# Side-chain replacements in a nanobody against a nuclear transport factor 2 family protein

The target, a nuclear transport factor 2 family protein from Lachnoclostridium: MLHTFIKDYYNTISFDRVEEWKEEALRDFFVRNAILFEYKDGIYHRKTIEEYVSEFTSLIKFHPECFEKGFQEKQVSVKIIENDIGMLVSSEYEKCYRISGKEIKEYGINNMSIVKEEGILKIACLIC

The starting binder, a 117-residue nanobody (VHH): QVQLVESGGGLVQPGGSLRLSCAASRSISDLLFLGWYRQAPGKERESVASHYPGLSPTYADSVKGRFTISRDNAKNTVYLQMNSLKPEDTAVYYCTTLGPGLDYESWGQGTQVTVSS

Co-folded model of the target and the binder:
């Protein structure tokens, strides 16, 4: 169940064509007031799920040439700690896209705090 | 996140020239993409000039031969040289950059270019 949730997350953020991107589908993985932090250059940038999703949508809209062959986040590894009050996931992934015929592969980490909301798994916090 | 500030716009007569500047808040030396876009009243934002390092810059057909994109890594600044300006070049001009990992930059406030007699 948790492994399927993580696979579905990566499948949802990935697409072969820009028309397949559905921001609502990604938003549904998160609790309404989820907290996201993007870690860049030693600094954590706090974002809402709305900001995170709309920024990616804007990237697709205004830089379609970066998505000529789509965009992929592929799971490389996953480590799970599960107990009575929740789940912690640390997942390494490979980000793949193509710019001007050149394939770009980059490495990242998603650290997730996952809760059950009415029996449904949701991300409460994402550090990426 | 890189912050971008455009400048250098203004009012110019047809046939004139302007040089737009786009100052970045940090290094631009390893960017994946440098670009200029424009938006005229009532129209959607459109690409004007695009540069993927390692390739030749590309330009919208309407500006080819008149506009040149360039950069100065030491000043963290991207430029758009606009020559032989026409009334149809009137728009707000925006720059954008992408860093490694598709590091998205928010659009700045833009700089107004007006070509009118």
């Amino acid at each position: 169940m948790l492994h399927t949730f993580i696979k579905d997350y990566y499948n949802t953020i990935s697409f072969d064509r820009v028309e397949e991107w559905k921001e609502e589908a990604l938003r549904d993985f998160f609790v309404r007031n989820a907290i996201l932090f993007e870690y860049k250059d030693g600094i954590y940038h706090r974002k809402t799920i709305e900001e995170y999703v709309s920024e990616f949508t804007s990237l697709i809209k205004f830089h379609p040439e970066c998505f000529e062959k789509g965009f992929q986040e592929k799971q490389v590894s996953v480590k799970i700690i599960e107990n009575d009050i929740g789940m912690l996931v640390s997942s390494e992934y490979e980000k793949c896209y193509r710019i001007s015929g050149k394939e770009i592969k980059e490495y990242g980490i998603n650290n997730m705090s996952i809760v059950k909301e009415e029996g449904i798994l949701k991300i409460a916090c994402l550090i990426c | 996140q890189v912050q971008l500030v455009e400048s250098g716009g203004g009012l110019v007569q047809p046939g004139g020239s302007l040089r737009l500047s786009c100052a970045a808040s940090r290094s631009i030396s390893d960017l994946l993409f440098l670009g200029w876009y424009r938006q005229a009243p009532g129209k959607e934002r459109e690409s004007v000039a695009s540069h993927y390092p390692g390739l030749s810059p590309t330009y919208a057909d309407s500006v080819k031969g008149r506009f040149t994109i360039s950069r100065d890594n030491a000043k963290n600044t991207v430029y758009l040289q606009m020559n032989s300006l026409k009334p149809e070049d009137t728009a707000v001009y925006y720059c954008t950059t992408l860093g490694p990992g598709l590091d998205y930059e928010s659009w700045g406030q833009g700089t107004q270019v007006t070509v009118s007699s």

The target site spanned helices (S58, L59, K61, F62, E65, C66), strands (E38, K40, H45, K95, Y97, I99, K102, I104, E106) and loops (H63, F67, F71, S100). Numbering runs sequentially along each chain and follows no antibody scheme.

All structures and outcomes here were computed, not measured. Each trial modified the working design, meaning the best design up to that point.

## Trial 1: L98F + L102R

The CDR3 pair L98F + L102R ranked lower than the starting design. It enlarged one leucine to an aromatic residue and exchanged another for a positive charge. Neither design could be placed reliably on the target, so contacts offered no explanation.

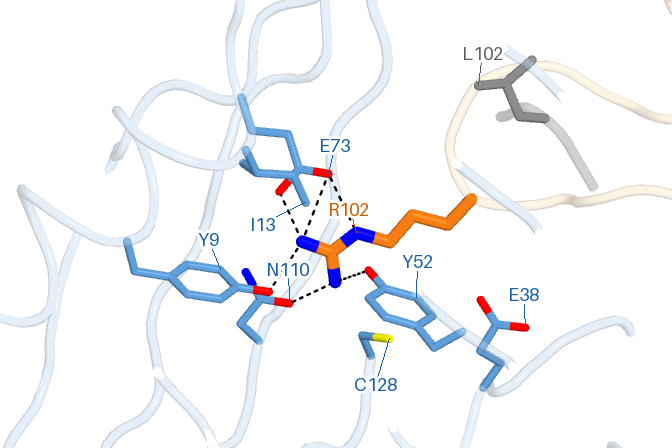
L102R near target I13, E38 and E73, with the old binder laid onto the new pose (old side chain gray, new orange, target residues blue). Each close-up shows one of several predicted models, with close polar atoms joined by dashes; a bond that most other predictions lack is treated as absent in the text.

## Trial 2: Y52I

Y52I, in CDR2, underperformed the starting design in silico. Isoleucine lacks tyrosine's ring and hydroxyl, but with both poses uncertain, no particular contact could be blamed.

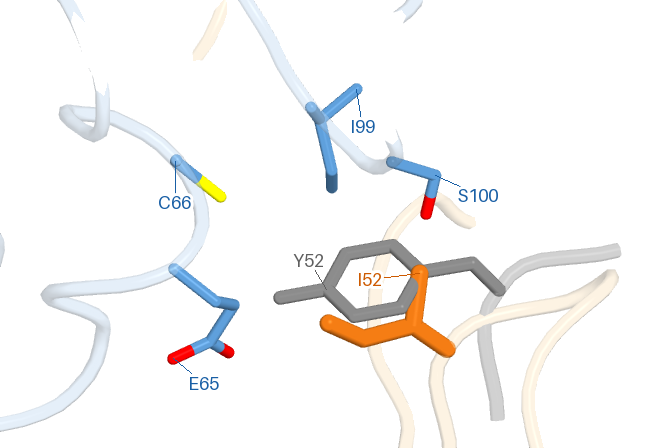
Y52I with target E65, C66, I99 and S100.

## Trial 3: S50A + G101A

S50A in CDR2 and G101A in CDR3 together lowered the ranking. The first removed a hydroxyl and the second restricted a flexible backbone. The binding mode remained unresolved, as did the cause.

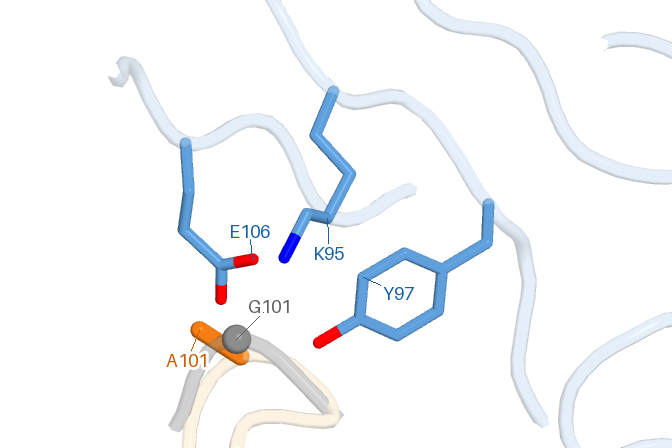
G101A beside target K95, Y97 and E106.

## Trial 4: F33K

With F33K in CDR1, the nanobody ranked far higher than the starting design. A well-defined pose appeared, in which binder K33 lay against target H63, hydrogen-bonded to it and formed a salt bridge with target E65. Lysine offers a hydrocarbon stem and a charged tip, which probably suited this polar patch better than phenylalanine's ring. This variant became the working design.

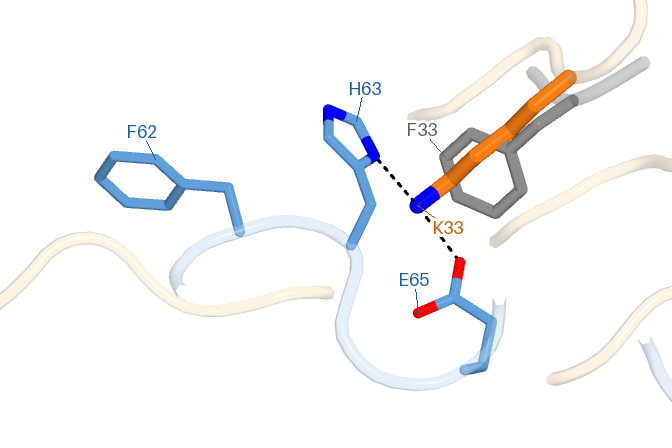
F33K with target F62, H63 and E65.

## Trial 5: T96Y + G101L

T96Y + G101L, both in CDR3, ranked far below the working design. Binder T96 had only grazed target H63, while the G101 backbone had hydrogen-bonded to target K95, Y97 and E106. Afterward the pose was uncertain. Added bulk at either position may have prevented the loop's close approach.

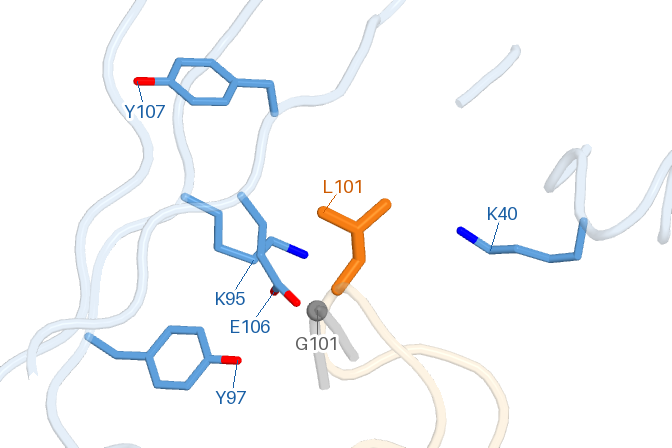
G101L among target K40, K95, Y97 and E106.

## Trial 6: Y52P + L102M

Combining Y52P and L102M produced a design that greatly underperformed in silico. Binder Y52 had hydrogen-bonded to target E65 and rested against I99, while binder L102 had nestled among target C66, F67, F71 and Y97. No dependable pose survived. Proline cannot supply tyrosine's hydroxyl, and flexible methionine may fit the hydrophobic cluster less well than leucine, so either could have been responsible.

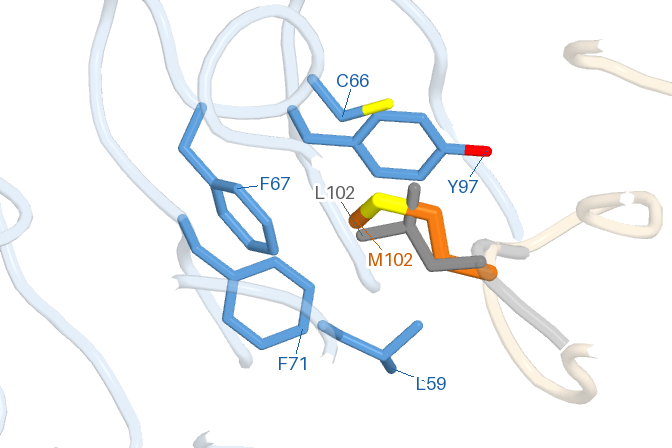
L102M with target C66, F67, F71 and Y97.

## Trial 7: P100H + Y104F

The CDR3 replacements P100H + Y104F outperformed the working design in silico. Binder P100 had brushed target Y97 and E106, whereas H100 made a backbone hydrogen bond to target K40. Binder Y104 had leaned on that lysine, and F104 extended the contact to target E38 and H45.

Elsewhere, binder Y52 gained contact with target C66, binder R26 lost a salt bridge to target D41, and binder D103 left target K40. A freer backbone or a better-seated ring could explain the improvement. Both replacements were carried forward.

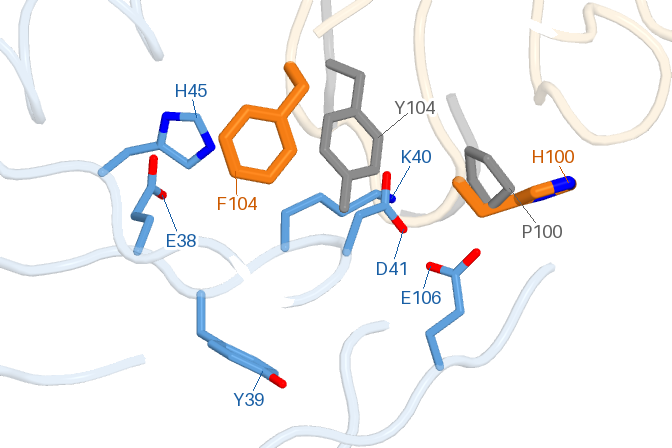
P100H + Y104F with target E38, K40, H45 and E106.

## Trial 8: G99D + E105Q

G99D + E105Q, in CDR3, left the ranking essentially unchanged. Binder D99 rested against target K40, which glycine had scarcely reached. Binder Q105 retained glutamate's contact with target L59 and hydrogen bond to H63, adding one to S58. Binder H100 also gained a hydrogen bond to target E106, and binder D103 a salt bridge to target K40. The extra contacts brought no net benefit, and the pair was not kept.

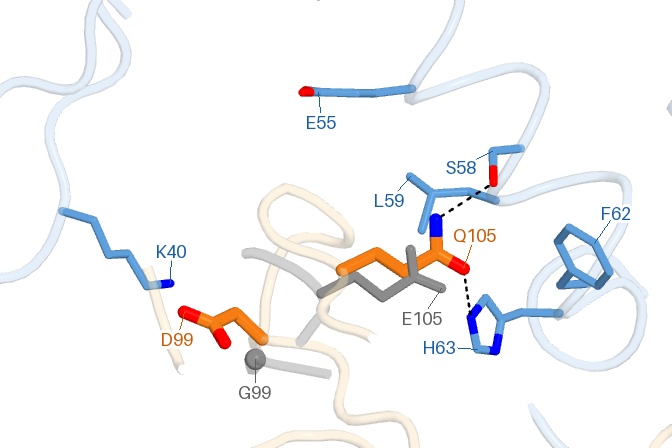
G99D + E105Q with target K40, S58, L59 and H63.

## Trial 9: K33G + G99D

The variant K33G + G99D ranked far lower. Glycine at binder position 33 gave up the interactions with target H63 and E65. Binder D99 again met target K40, and binder L55 reached target I99, without compensating. Since G99D had been tolerated in trial 8, losing the lysine was the likelier cause.

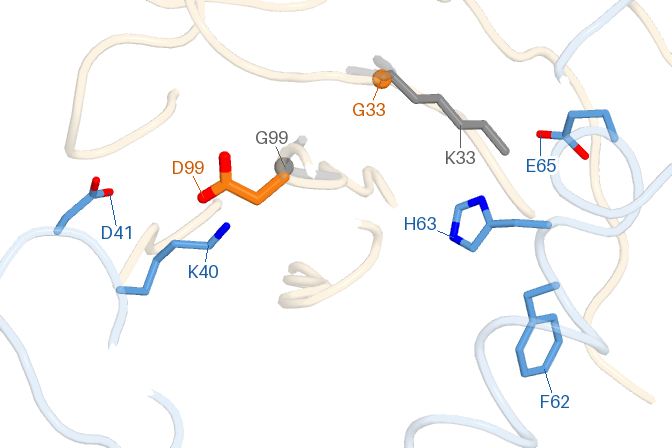
K33G + G99D with target K40, H63 and E65.

## Trial 10: E105Q

On its own, E105Q underperformed the working design in silico. The glutamine held neither target L59 nor H63 steadily. Binder Y52 lost target C66, and binder D103 moved away from target K95 and E38. The contrast with trial 8 suggested that D99 had helped offset the glutamine's cost.

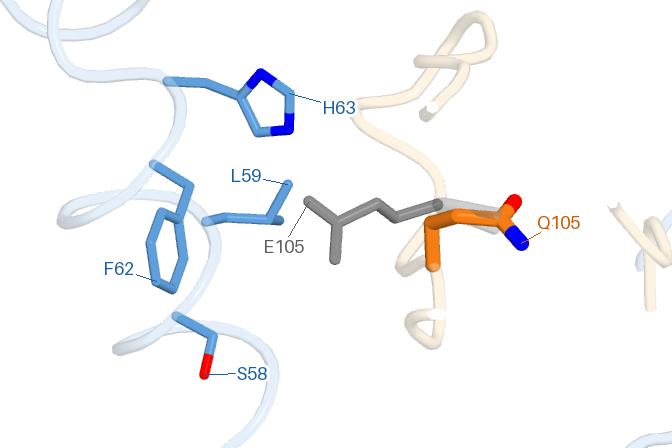
E105Q beside target S58, L59, F62 and H63.

## Trial 11: D103S

D103S, in CDR3, ranked about level with the working design and was not adopted. Binder D103 had formed a salt bridge with target K95 while sitting near the like-charged E38. Serine made no lasting contact, and binder Y52 lost target C66. Removing an attraction and a repulsion together may have roughly canceled out.

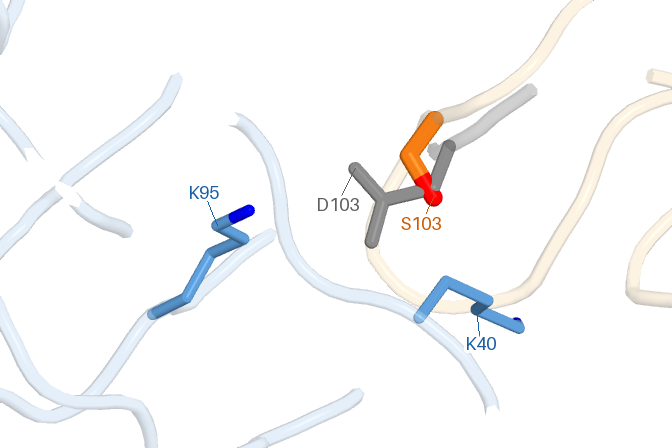
D103S with target K40 and K95.

## Trial 12: E105L

E105L ranked lower than the working design. Leucine's side chain could not hydrogen-bond to target H63, and it also failed to stay against L59. Binder H100 gained a hydrogen bond to target E106, binder D103 shifted from target K95 and E38 to K40, and binder Y52 lost target C66. Hydrophobicity alone seemed insufficient at position 105.

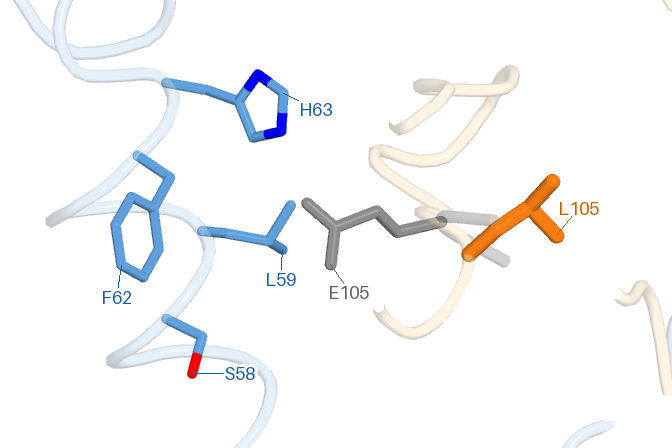
E105L near target S58, L59, F62 and H63.

## Trial 13: P57I + G99D

P57I in CDR2, paired with G99D, raised the ranking. Binder D99 now turned glycine's faint contact with target K40 into a salt bridge. Binder position 57 had no persistent contact before or after, but nearby L55 settled against target I99 and S56 hydrogen-bonded to target S100. Removing proline may have let CDR2 adjust, although its share could not be separated from the new charge pair's. Both replacements entered the working design.

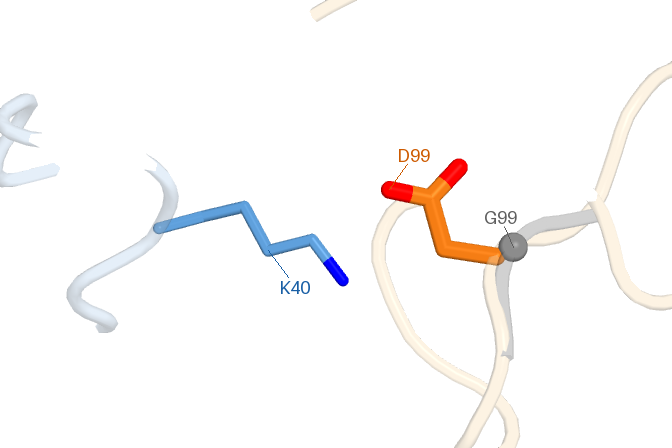
G99D with target K40.

## Trial 14: L98I + G101Q

L98I + G101Q underperformed in silico by a wide margin. Binder L98 had lain against target L59 and H63, and the G101 backbone had bonded to target K95, Y97 and E106. The variant could not be positioned reliably. Isoleucine's branching close to the backbone, or a side chain in glycine's place, may have distorted CDR3.

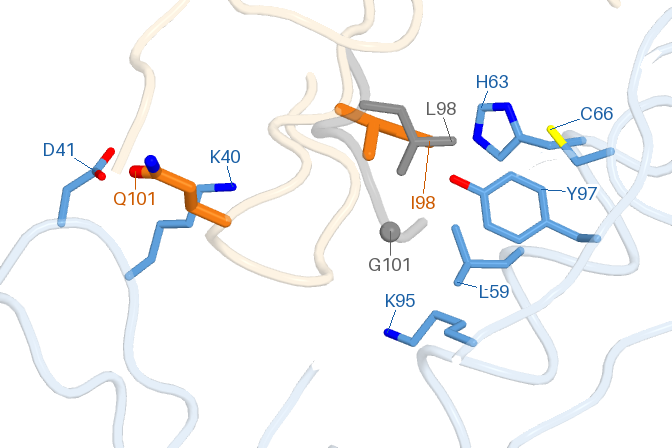
L98I + G101Q laid onto the earlier design's pose, with target L59, H63, K95 and Y97.

## Trial 15: K33A + E105Y

Introducing K33A + E105Y lowered the ranking. Binder A33 only skimmed target H63, losing lysine's hydrogen bond and its salt bridge to E65. Binder Y105 lay across target S58, L59 and H63 without glutamate's hydrogen bond. New hydrogen bonds joined binder Y52 to target H63 and binder T58 to target E65, but framework residues Y37 and W107 released target F62. The losses apparently outweighed the gains, and either replacement could have contributed.

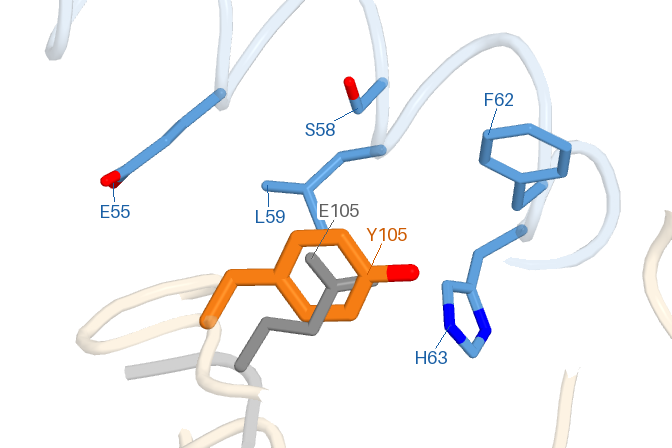
E105Y with target S58, L59, F62 and H63.

## Trial 16: D99E

D99E ranked far lower than the working design. Binder D99 had formed a salt bridge with target K40, but with glutamate the whole pose became uncertain. The charge was unchanged, so the extra methylene group probably made the side chain too long for this spot.

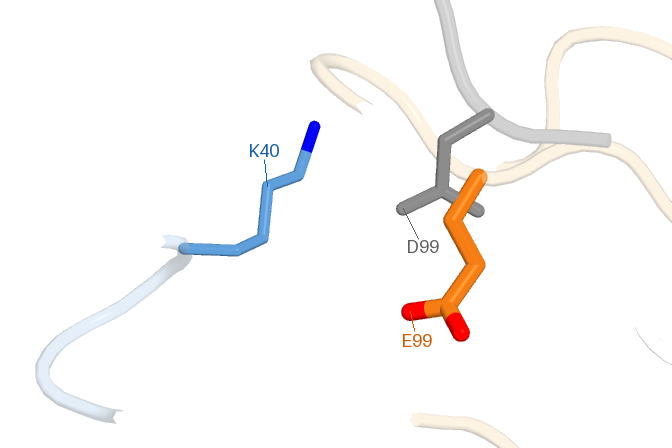
D99E laid onto the earlier design's pose, beside target K40.

## Trial 17: E105Q

Made on the design carrying I57 and D99, E105Q performed about equally in silico and was not retained. As in trial 8, binder Q105 preserved the contacts with target L59 and H63 and added a hydrogen bond to S58. Glutamine had thus been tolerated only alongside D99, a dependence the contacts did not fully explain.

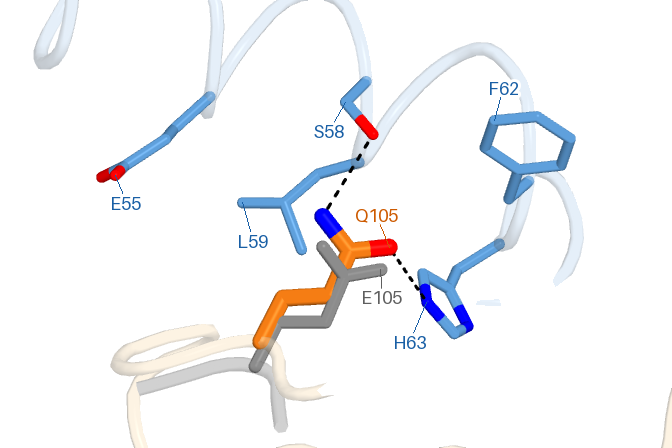
E105Q among target E55, S58, L59 and H63.

## The final design: F33K + P57I + G99D + P100H + Y104F

The best design overall came from trial 13. It ranked far higher than the start and had a confidently predicted interface.

Its sequence: QVQLVESGGGLVQPGGSLRLSCAASRSISDLLKLGWYRQAPGKERESVASHYPGLSITYADSVKGRFTISRDNAKNTVYLQMNSLKPEDTAVYYCTTLDHGLDFESWGQGTQVTVSS

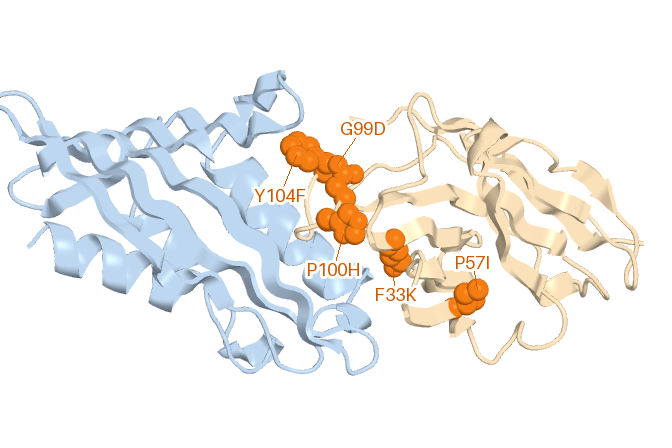
The final complex, with the target pale blue, the binder pale orange and side chains that differ from the start as orange spheres.

## What this target wants from a binder

The predictions most clearly favored lysine at binder position 33, long and positive enough to engage target H63 and E65. In CDR3 they favored a short acid at 99 for target K40, glycine at 101 for backbone bonding to the target's strands, and leucines at 98 and 102 for target L59 and the cluster around F67 and Y97. The glycine and leucines were only ever replaced alongside other residues, so their individual importance remained an inference. Binder H100 with F104 was favored as a pair around target K40. Position 105 suited glutamate, or glutamine when D99 was present, hydrogen-bonded to target H63.

Around this core, binder Y52 supplied a ring and a hydrogen bond at target E65, binder L32 and L55 covered target I99, and framework Y37, R45 and W107 surrounded target F62. Binder D103 appeared dispensable.

The predictions disfavored variants that shortened K33, lengthened D99, put a side chain on G101, removed the ring of Y52 or placed leucine at 105. Extra contacts alone did not ensure stronger predicted binding.